The starting design is a 63-residue minibinder with two helices and an acidic tail, set against a restriction endonuclease type IV Mrr domain-containing protein.

Target sequence: MVYKKEKDMYPDVVFWLKKHLEEKFKSKKILVSDTSSKNLSSWLYENKLDIFFEYSETFEIQVDITGAIIDENKNSGNFSFIECKLNKISLKDISQLIGYSKVARPVNSIILSPEGYTDAVNNLFVKYRRYDILEYQRNRRIIVAKWDEGRKSLDNRFLIPRGTNY

Starting design: SVKKAIKSLIKSLKILLEVVLEMASEGKSKKEIAKMAAAMIRDIAEQFISKLQGDDDDIEEDN

Predicted complex (target, then binder):
């Protein structure tokens, strides 16, 4: 494994997410940061982004990586959340992100690990097709991903739900 | 848009092929490979239908 600590992943994941969002939302202002040590509300306020999000002062949310997608013309914003894990992703790890995603309703919510996910996670979601558990908003589901350390990107072959692509 | 949905579908089908080929190279049985492919095809179809309905495009991606 290339990374010794979870935080060693953060710069690579920040870079990937920033590039991804800038390509996808070319007309929007994009800010991506390591927010692992900050509440989302504080991060928004510090960057003068709080005005683009309803209820932003209530966001007692702490995810590892946050992307903000700002439409200055419509005076509105959207989020992208990423949680990073060093070890295989378990059901426990996913539950935390579910709650945060229900509150903030990000357009993307991803949990990733270079080790992928446990057999329990694979069986529950892929074998038994319980993707409903991952849905935090109509037609928005958490993505469970293997991080490709060599390419510094998501490994599309191991995404849950299956067939998702980035 | 329909073009974006089709482009995503094509990318997902390429991923399906890569998974099938990798399982074959690992010595997985034909039955195991078929089961995985069927599951992935179902998931890909559901995502494609969702994209055609516009449910995944809550905000503008390009302008």
């Amino acid at each position: 494994m290339v990374y010794k600590k979870e935080k060693d992943m953060y710069p690579d994941v920040v870079f990937w997410l920033k590039k991804h969002l800038e390509e996808k939302f070319k007309s929007k202002k994009i800010l991506v940061s390591d927010t692992s040590s900050k509440n989302l509300s504080s991060w928004l306020y510090e960057n003068k982004l709080d005005i683009f999000f309803e209820y932003s002062e209530t966001f007692e949310i702490q995810v590892d990586i946050t992307g903000a997608i700002i439409d200055e013309n419509k005076n509105s914003g959207n989020f992208s959340f990423i949680e990073c894990k060093l070890n295989k992703i378990s059901l426990k790890d996913i539950s935390q992100l579910i709650g945060y995603s229900k509150v903030a309703r990000p357009v993307n919510s991803i949990i990733l690990s270079p080790e992928g996910y446990t057999d329990a996670v694979n069986n529950l979601f892929v074998k038994y097709r319980r993707y409903d558990i991952l849905e935090y908003q109509r037609n928005r589901r958490i993505i469970v991903a293997k991080w490709d350390e060599g390419r510094k990107s998501l490994d599309n072959r191991f995404l849950i739900p299956r067939g998702t692509n980035y | 848009s329909v073009k974006k949905a089709i482009k995503s579908l094509i990318k997902s089908l390429k991923i399906l092929l890569e998974v099938v080929l990798e399982m074959a190279s690992e010595g997985k049985s034909k039955k195991e490979i078929a089961k995985m492919a069927a599951a992935m095809i179902r998931d890909i179809a559901e995502q494609f239908i969702s994209k055609l309905q516009g449910d995944d495009d809550d905000i503008e991606e390009d302008n």

All structures and binding effects here are computed, and none come from measurements.

The binder's first helix follows the target's C-terminal loop, with S8 and S12 hydrogen bonding to the target's N165. Its second helix lies across the target's R129, Y131, R162 and G163, while the tail reaches the target's K24 to K28 and R140. Each new design is made from the running best and compared with it.

The first design makes I44Y, which the model says likely diminishes binding greatly. I44, on the second helix, rests against the target's G163. Glycine lets a neighbor come very close, so tyrosine may simply be too big. The variant has no reliable placement, and the starting design remains the running best.

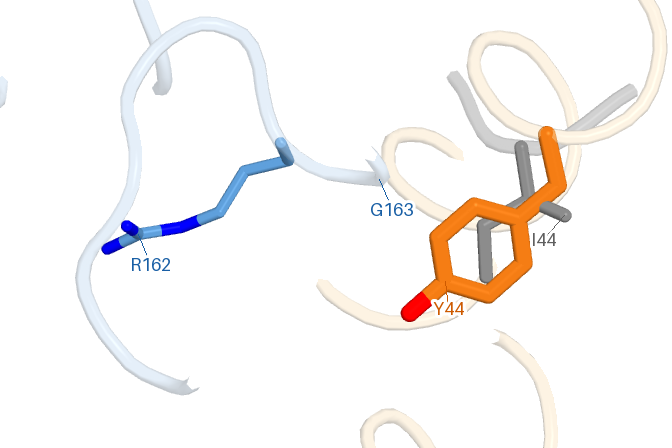
I44Y beside the target's R162 and G163, with the old side chain gray, the new one orange and target residues blue. Each close-up shows one of several predicted models, with close polar atoms joined by dashes; the description keeps to bonds found in a majority of the models.

With M40V, D43E and E60Q introduced, predicted affinity falls. M40 only grazes the target's R162 and G163, D43 pairs with its R129 and hydrogen bonds to its Y131, and E60 makes a backbone hydrogen bond to its K28. A longer acid at 43 might fit poorly, but the model cannot place this variant with confidence and no one mutation can be blamed. All three are dropped.

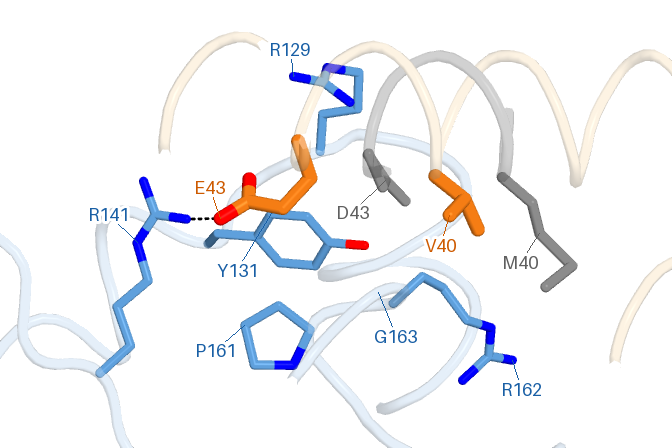
D43E and M40V near the target's R129, Y131, R162 and G163.

As a result of D62H, predicted affinity is lost. D62 lies against the target's K26 near the tip of the tail. Removing a negative charge beside a lysine could be the cost, though the new pose is too uncertain to tell. The aspartate stays.

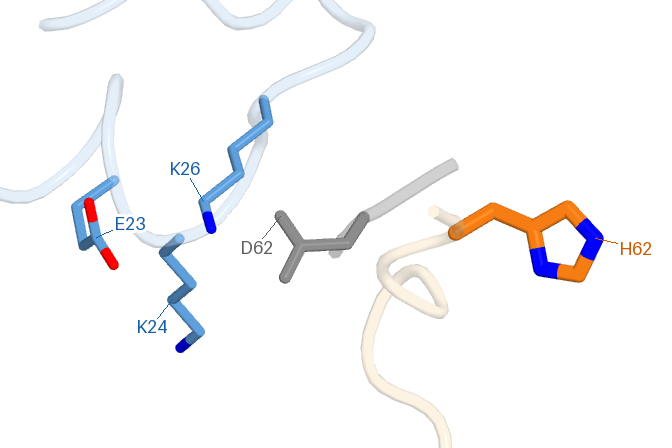
D62H with the target's E23, K24 and K26.

E22K, E46L and E60D together probably make a worse binder. E22 and E46 form salt bridges with the target's R157 and R129, which neither lysine nor leucine can do, while E60D shortens a side chain whose contact is through the backbone. A less negative binder may suit this basic surface less well, but no dependable pose emerges, and the set is discarded.

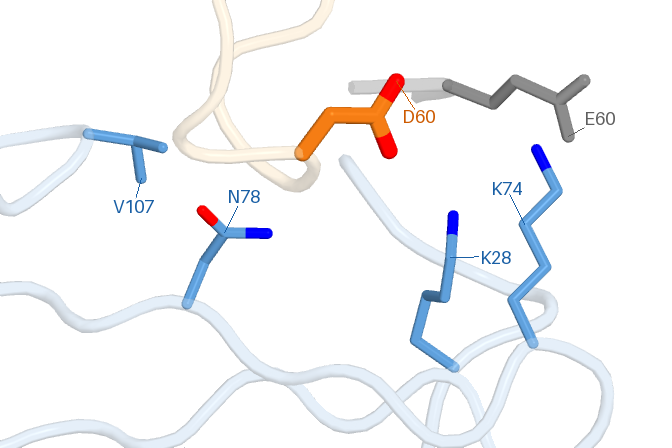
E60D near the target's K28, K74, N78 and V107, with the variant laid onto the earlier design's pose.

The bottom line on D43F is improved predicted binding. Where the aspartate made polar bonds to the target's R129 and Y131, phenylalanine lies against Y131, P161 and G163. The binder's M36 also meets the target's R162, while E46 loses its salt bridge to R129. Covering a tyrosine, a proline and a glycine with a flat, nonpolar ring seems worth more than those charge pairs. This becomes the running best.

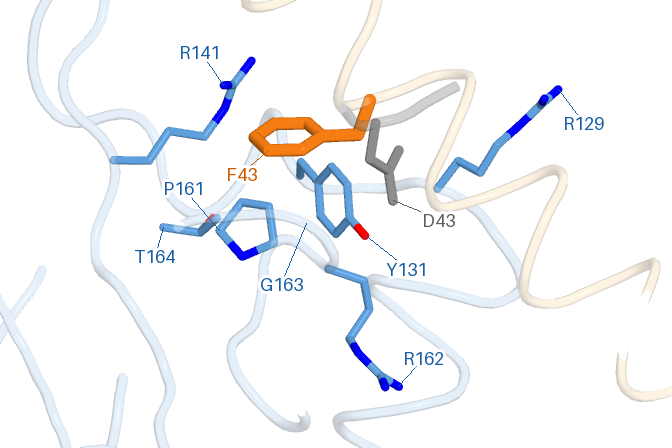
D43F among the target's R129, Y131 and P161 to T164.

From what the model says, E60W likely has no real effect on binding. The glutamate makes little contact in the running best, whereas tryptophan spreads over a patch including the target's K28, I69, N78 and V107. However, the binder's I59 loses its hold on the target's F25, N78 and V107. One tail residue appears to replace another, and the mutation is not kept.

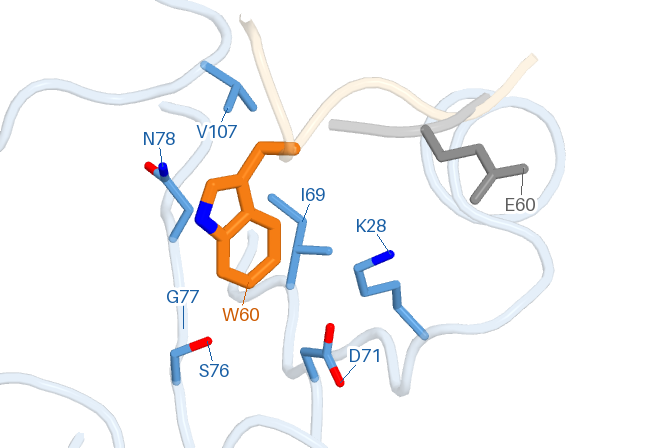
E60W with the target's K28, I69, N78 and V107, with the old binder laid onto the new pose.

With E22D, A39L and S50E in place, predicted affinity rises. D22 retains the salt bridge to the target's R157, and E50, like the serine before it, only brushes the target's N139. L39 reaches the target's V126, where alanine had no steady contact. That nonpolar contact is a plausible contributor, but the gain belongs to the group, and all three join the running best.

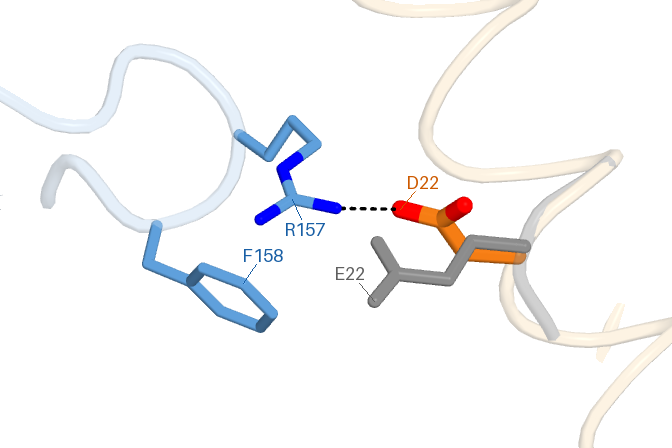
E22D beside the target's R157 and F158.

The next design combines R42E, F43Q and D55E, and predicted affinity is lost. On paper, E42 looks attractive, turning a like-charge encounter with the target's R129 into a salt bridge, and E55 preserves the bonds to its R138 and N139. Q43 hydrogen bonds to the target's T164 but gives up contact with Y131. Losing the ring may outweigh the polar gains, though the mutations are not separated. None is kept.

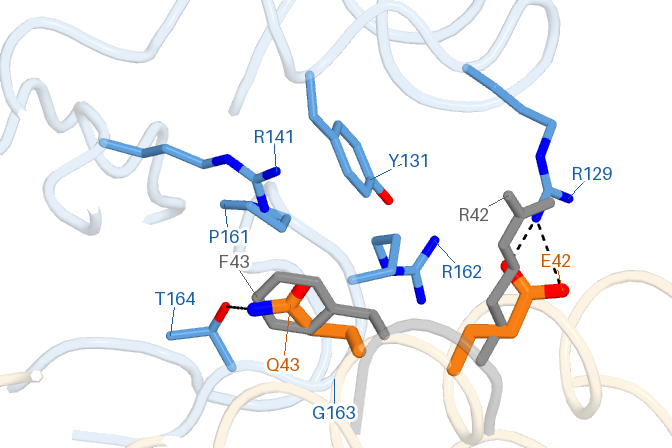
F43Q and R42E near the target's R129, Y131 and P161 to T164.

I15S, F43V and D58Y probably give a much worse binder. I15 sits against the target's N156 and N165, F43 covers the patch around its Y131, and D58 pairs with its R140. The design thus shrinks two nonpolar side chains and removes a charge, disturbing both helices and the tail. It finds no convincing pose and is set aside.

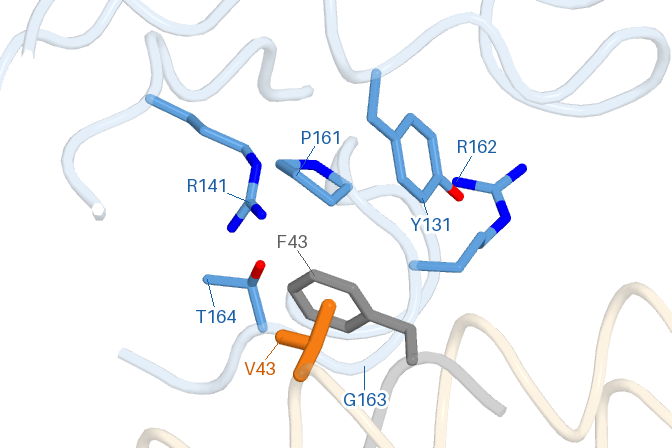
F43V facing the target's Y131, R141 and P161 to T164.

For K4R, the bottom line is essentially unchanged predicted binding. Neither side chain makes steady contact from this spot at the start of the first helix, and the charge is the same. A distant hydrogen bond from the binder's D55 to the target's N139 disappears without evident cost. K4 stays.

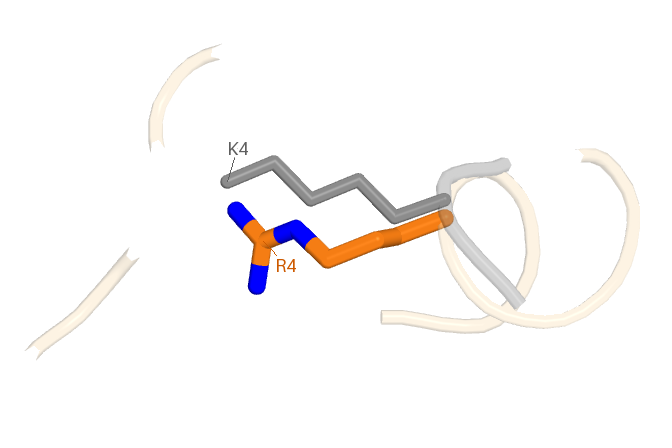
K4R, with no target residue close enough to be drawn.

According to the model, V19N, M36F and F43L likely weaken binding sharply. V19 and M36 lean on the target's R157 and R162, whose long side chains offer nonpolar surface as well as charge. The mutations make the first position polar, make the second bulkier and remove the ring at 43. Without a trustworthy pose their effects cannot be untangled, and the running best stands.

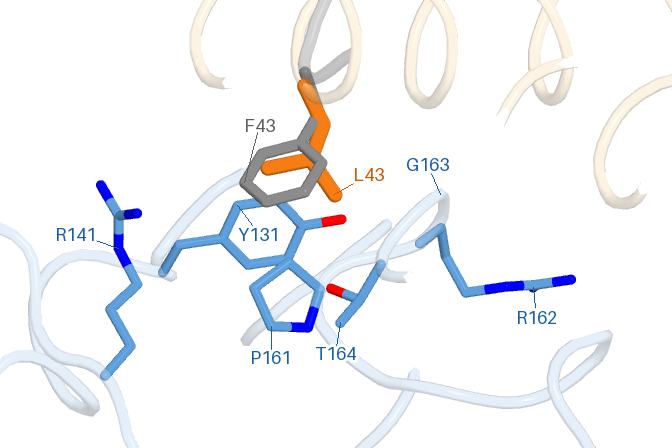
F43L near the target's Y131 and P161 to T164, with the variant laid onto the earlier design's pose.

With S12L introduced, predicted affinity falls steeply. S12 hydrogen bonds to the target's N165 and the backbone of its G163. Leucine cannot make those bonds and needs more room, which may be scarce so close to the loop. The model no longer settles on a placement, and serine is retained.

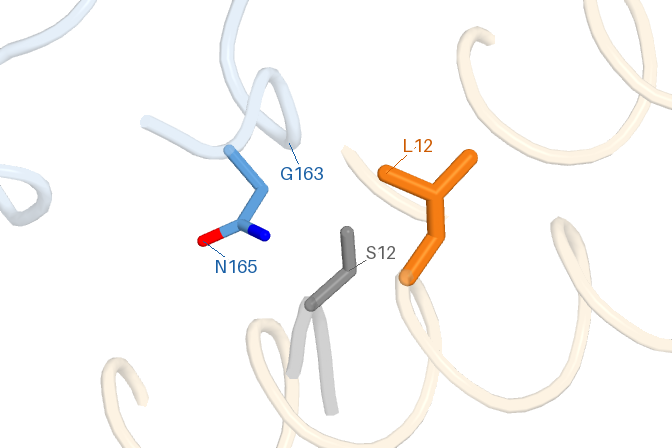
S12L beside the target's G163 and N165.

As a result of I59P, predicted affinity is gained. In the running best, I59 only skims the target's F25 and K28, whereas proline nestles against F25, N78 and V107. Its ring restricts the backbone and may help hold the tail on this largely nonpolar patch.

The first helix adjusts too. I15 reaches the target's Y166 and E18 hydrogen bonds to its N156, while the bonds from S12 to the target's G163 and from D22 to its R157 drop away. The gain may therefore not be wholly local. P59 is carried into the running best.

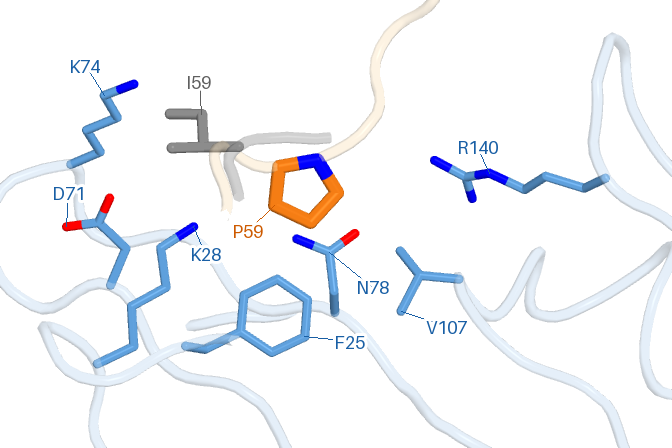
I59P with the target's F25, K28, N78 and V107.

L17A, M36Q and K51N probably make a far worse binder. Q36 has only a glancing contact with the target's R162, where methionine sat firmly. Position 17 has no steady target contact either way, and 51 loses only a faint one with the target's N139. The binder adopts a different pose. L17 might support the binder's own fold, but the contacts alone do not explain so large a drop. The set is rejected.

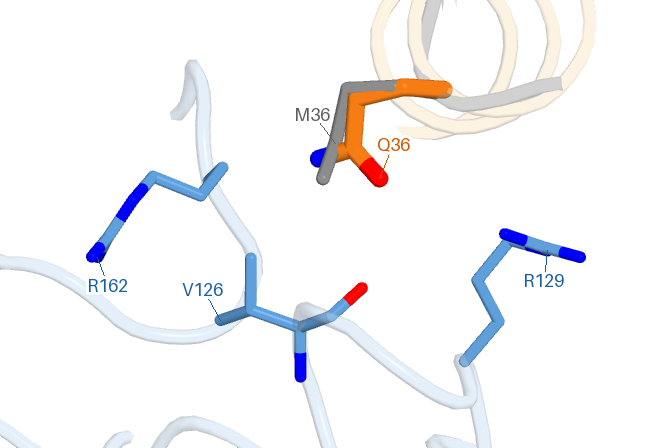
M36Q near the target's V126, R129 and R162, with the old binder laid onto the new pose.

The verdict on F43V alone is much poorer predicted binding. Valine still touches the target's Y131 and P161 to G163, but cannot reach R141 and T164 as phenylalanine does. The binder's I15 and E18 also lose their contacts with the target's Y166 and N156, and salt bridges gained elsewhere do not compensate. Being nonpolar seems insufficient here without the ring's breadth, so F43 stays.

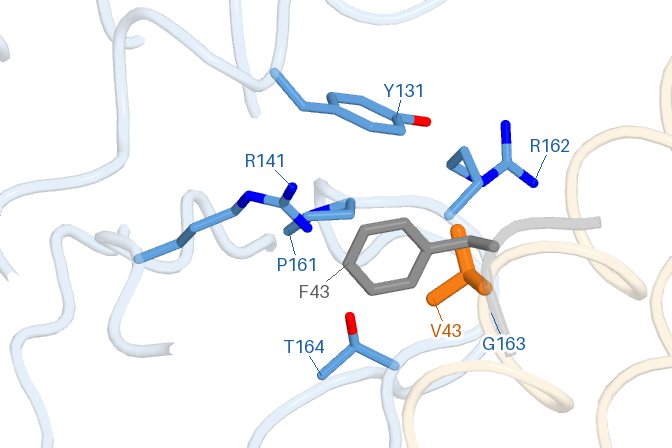
F43V against the target's Y131, R141 and P161 to T164.

The model says F43D, Q47N and P59I likely diminish binding a great deal. D43 recovers its bonds to the target's R129 and Y131, N47 bonds to the backbone of its G163 instead of R141, and I59 leaves its F25, N78 and V107. The pose shifts. Two of these mutations undo earlier predicted gains, which probably matters, while the effect of Q47N remains unknown. None is carried forward.

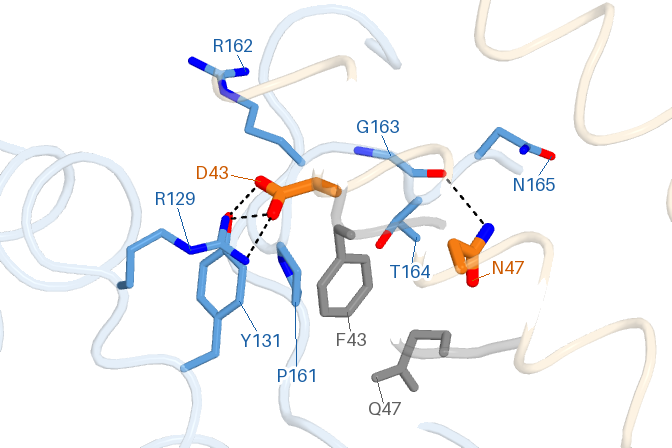
F43D and Q47N among the target's R129, Y131 and P161 to N165.

With S12R, predicted affinity drops sharply. Arginine still hydrogen bonds to the target's N165, but the binder's S8 loses its own bonds to that residue, and I15 loses the target's Y166. Taken with S12L, this suggests that position 12 must be small, since hydrogen bonding alone does not rescue a long side chain. S12 stays.

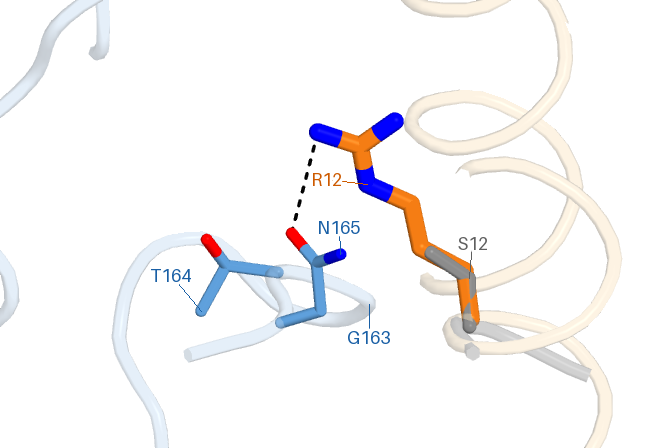
S12R beside the target's G163, T164 and N165.

As a result of S12L, E26Y and E61Y, much predicted affinity is lost. The tyrosines replace acids that pair with the target's R157 and K24, and leucine again removes the hydroxyl that bonds to its N165. No reliable pose is found. S12L was very costly alone, so this says little about either tyrosine, and the running best is unchanged.

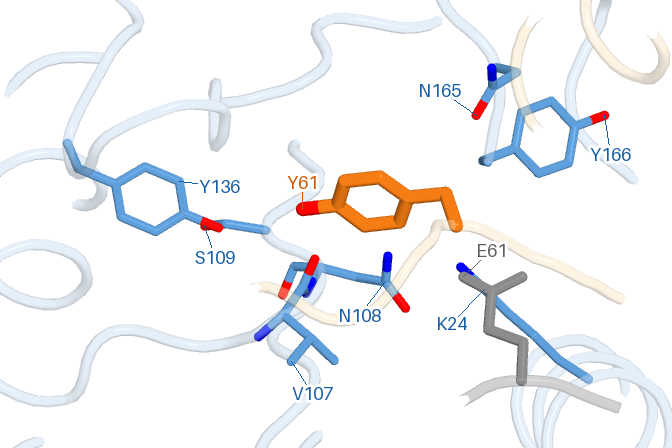
E61Y near the target's K24, V107 and Y166, with the variant laid onto the earlier design's pose.

The best design overall carries E22D, A39L, D43F, S50E and I59P. It has a confidently modelled interface and is predicted to bind far better than the starting design.

Final design: SVKKAIKSLIKSLKILLEVVLDMASEGKSKKEIAKMAALMIRFIAEQFIEKLQGDDDDPEEDN

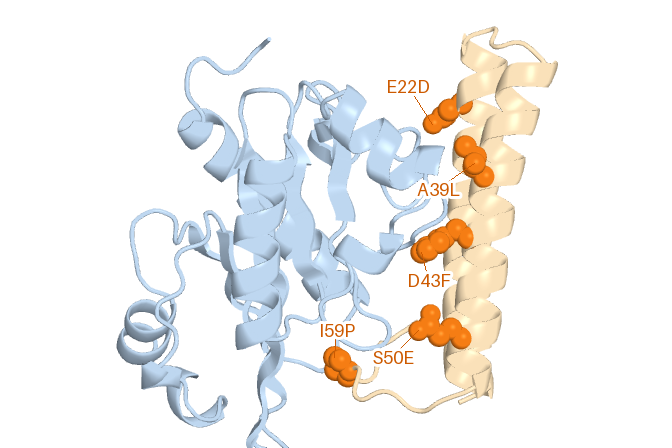
The final complex, with the target pale blue, the binder pale orange and side chains that differ from the start shown as orange spheres.

The predictions favor a broad aromatic side chain at binder position 43, covering the target's Y131 and P161 to T164. Phenylalanine does better there than aspartate or valine. Around it, the nonpolar M36, L39, M40 and I44 line the target's R162 and G163. The first helix favors a small serine at 12, which joins S8 in bonding to the target's N165, with I15 alongside. In the tail, proline at 59 suits the target's F25, N78 and V107.

Acids complement the basic rim: in the final model, the binder's D22, E26, E46, D58 and E61 pair with the target's R151, R157, R129, R140 and K24, respectively. Most of these were changed only in groups, so their individual worth is uncertain. The predictions argue against long side chains at 12, tyrosine at 44, histidine in place of D62, and giving up the ring at 43, even in exchange for a salt bridge.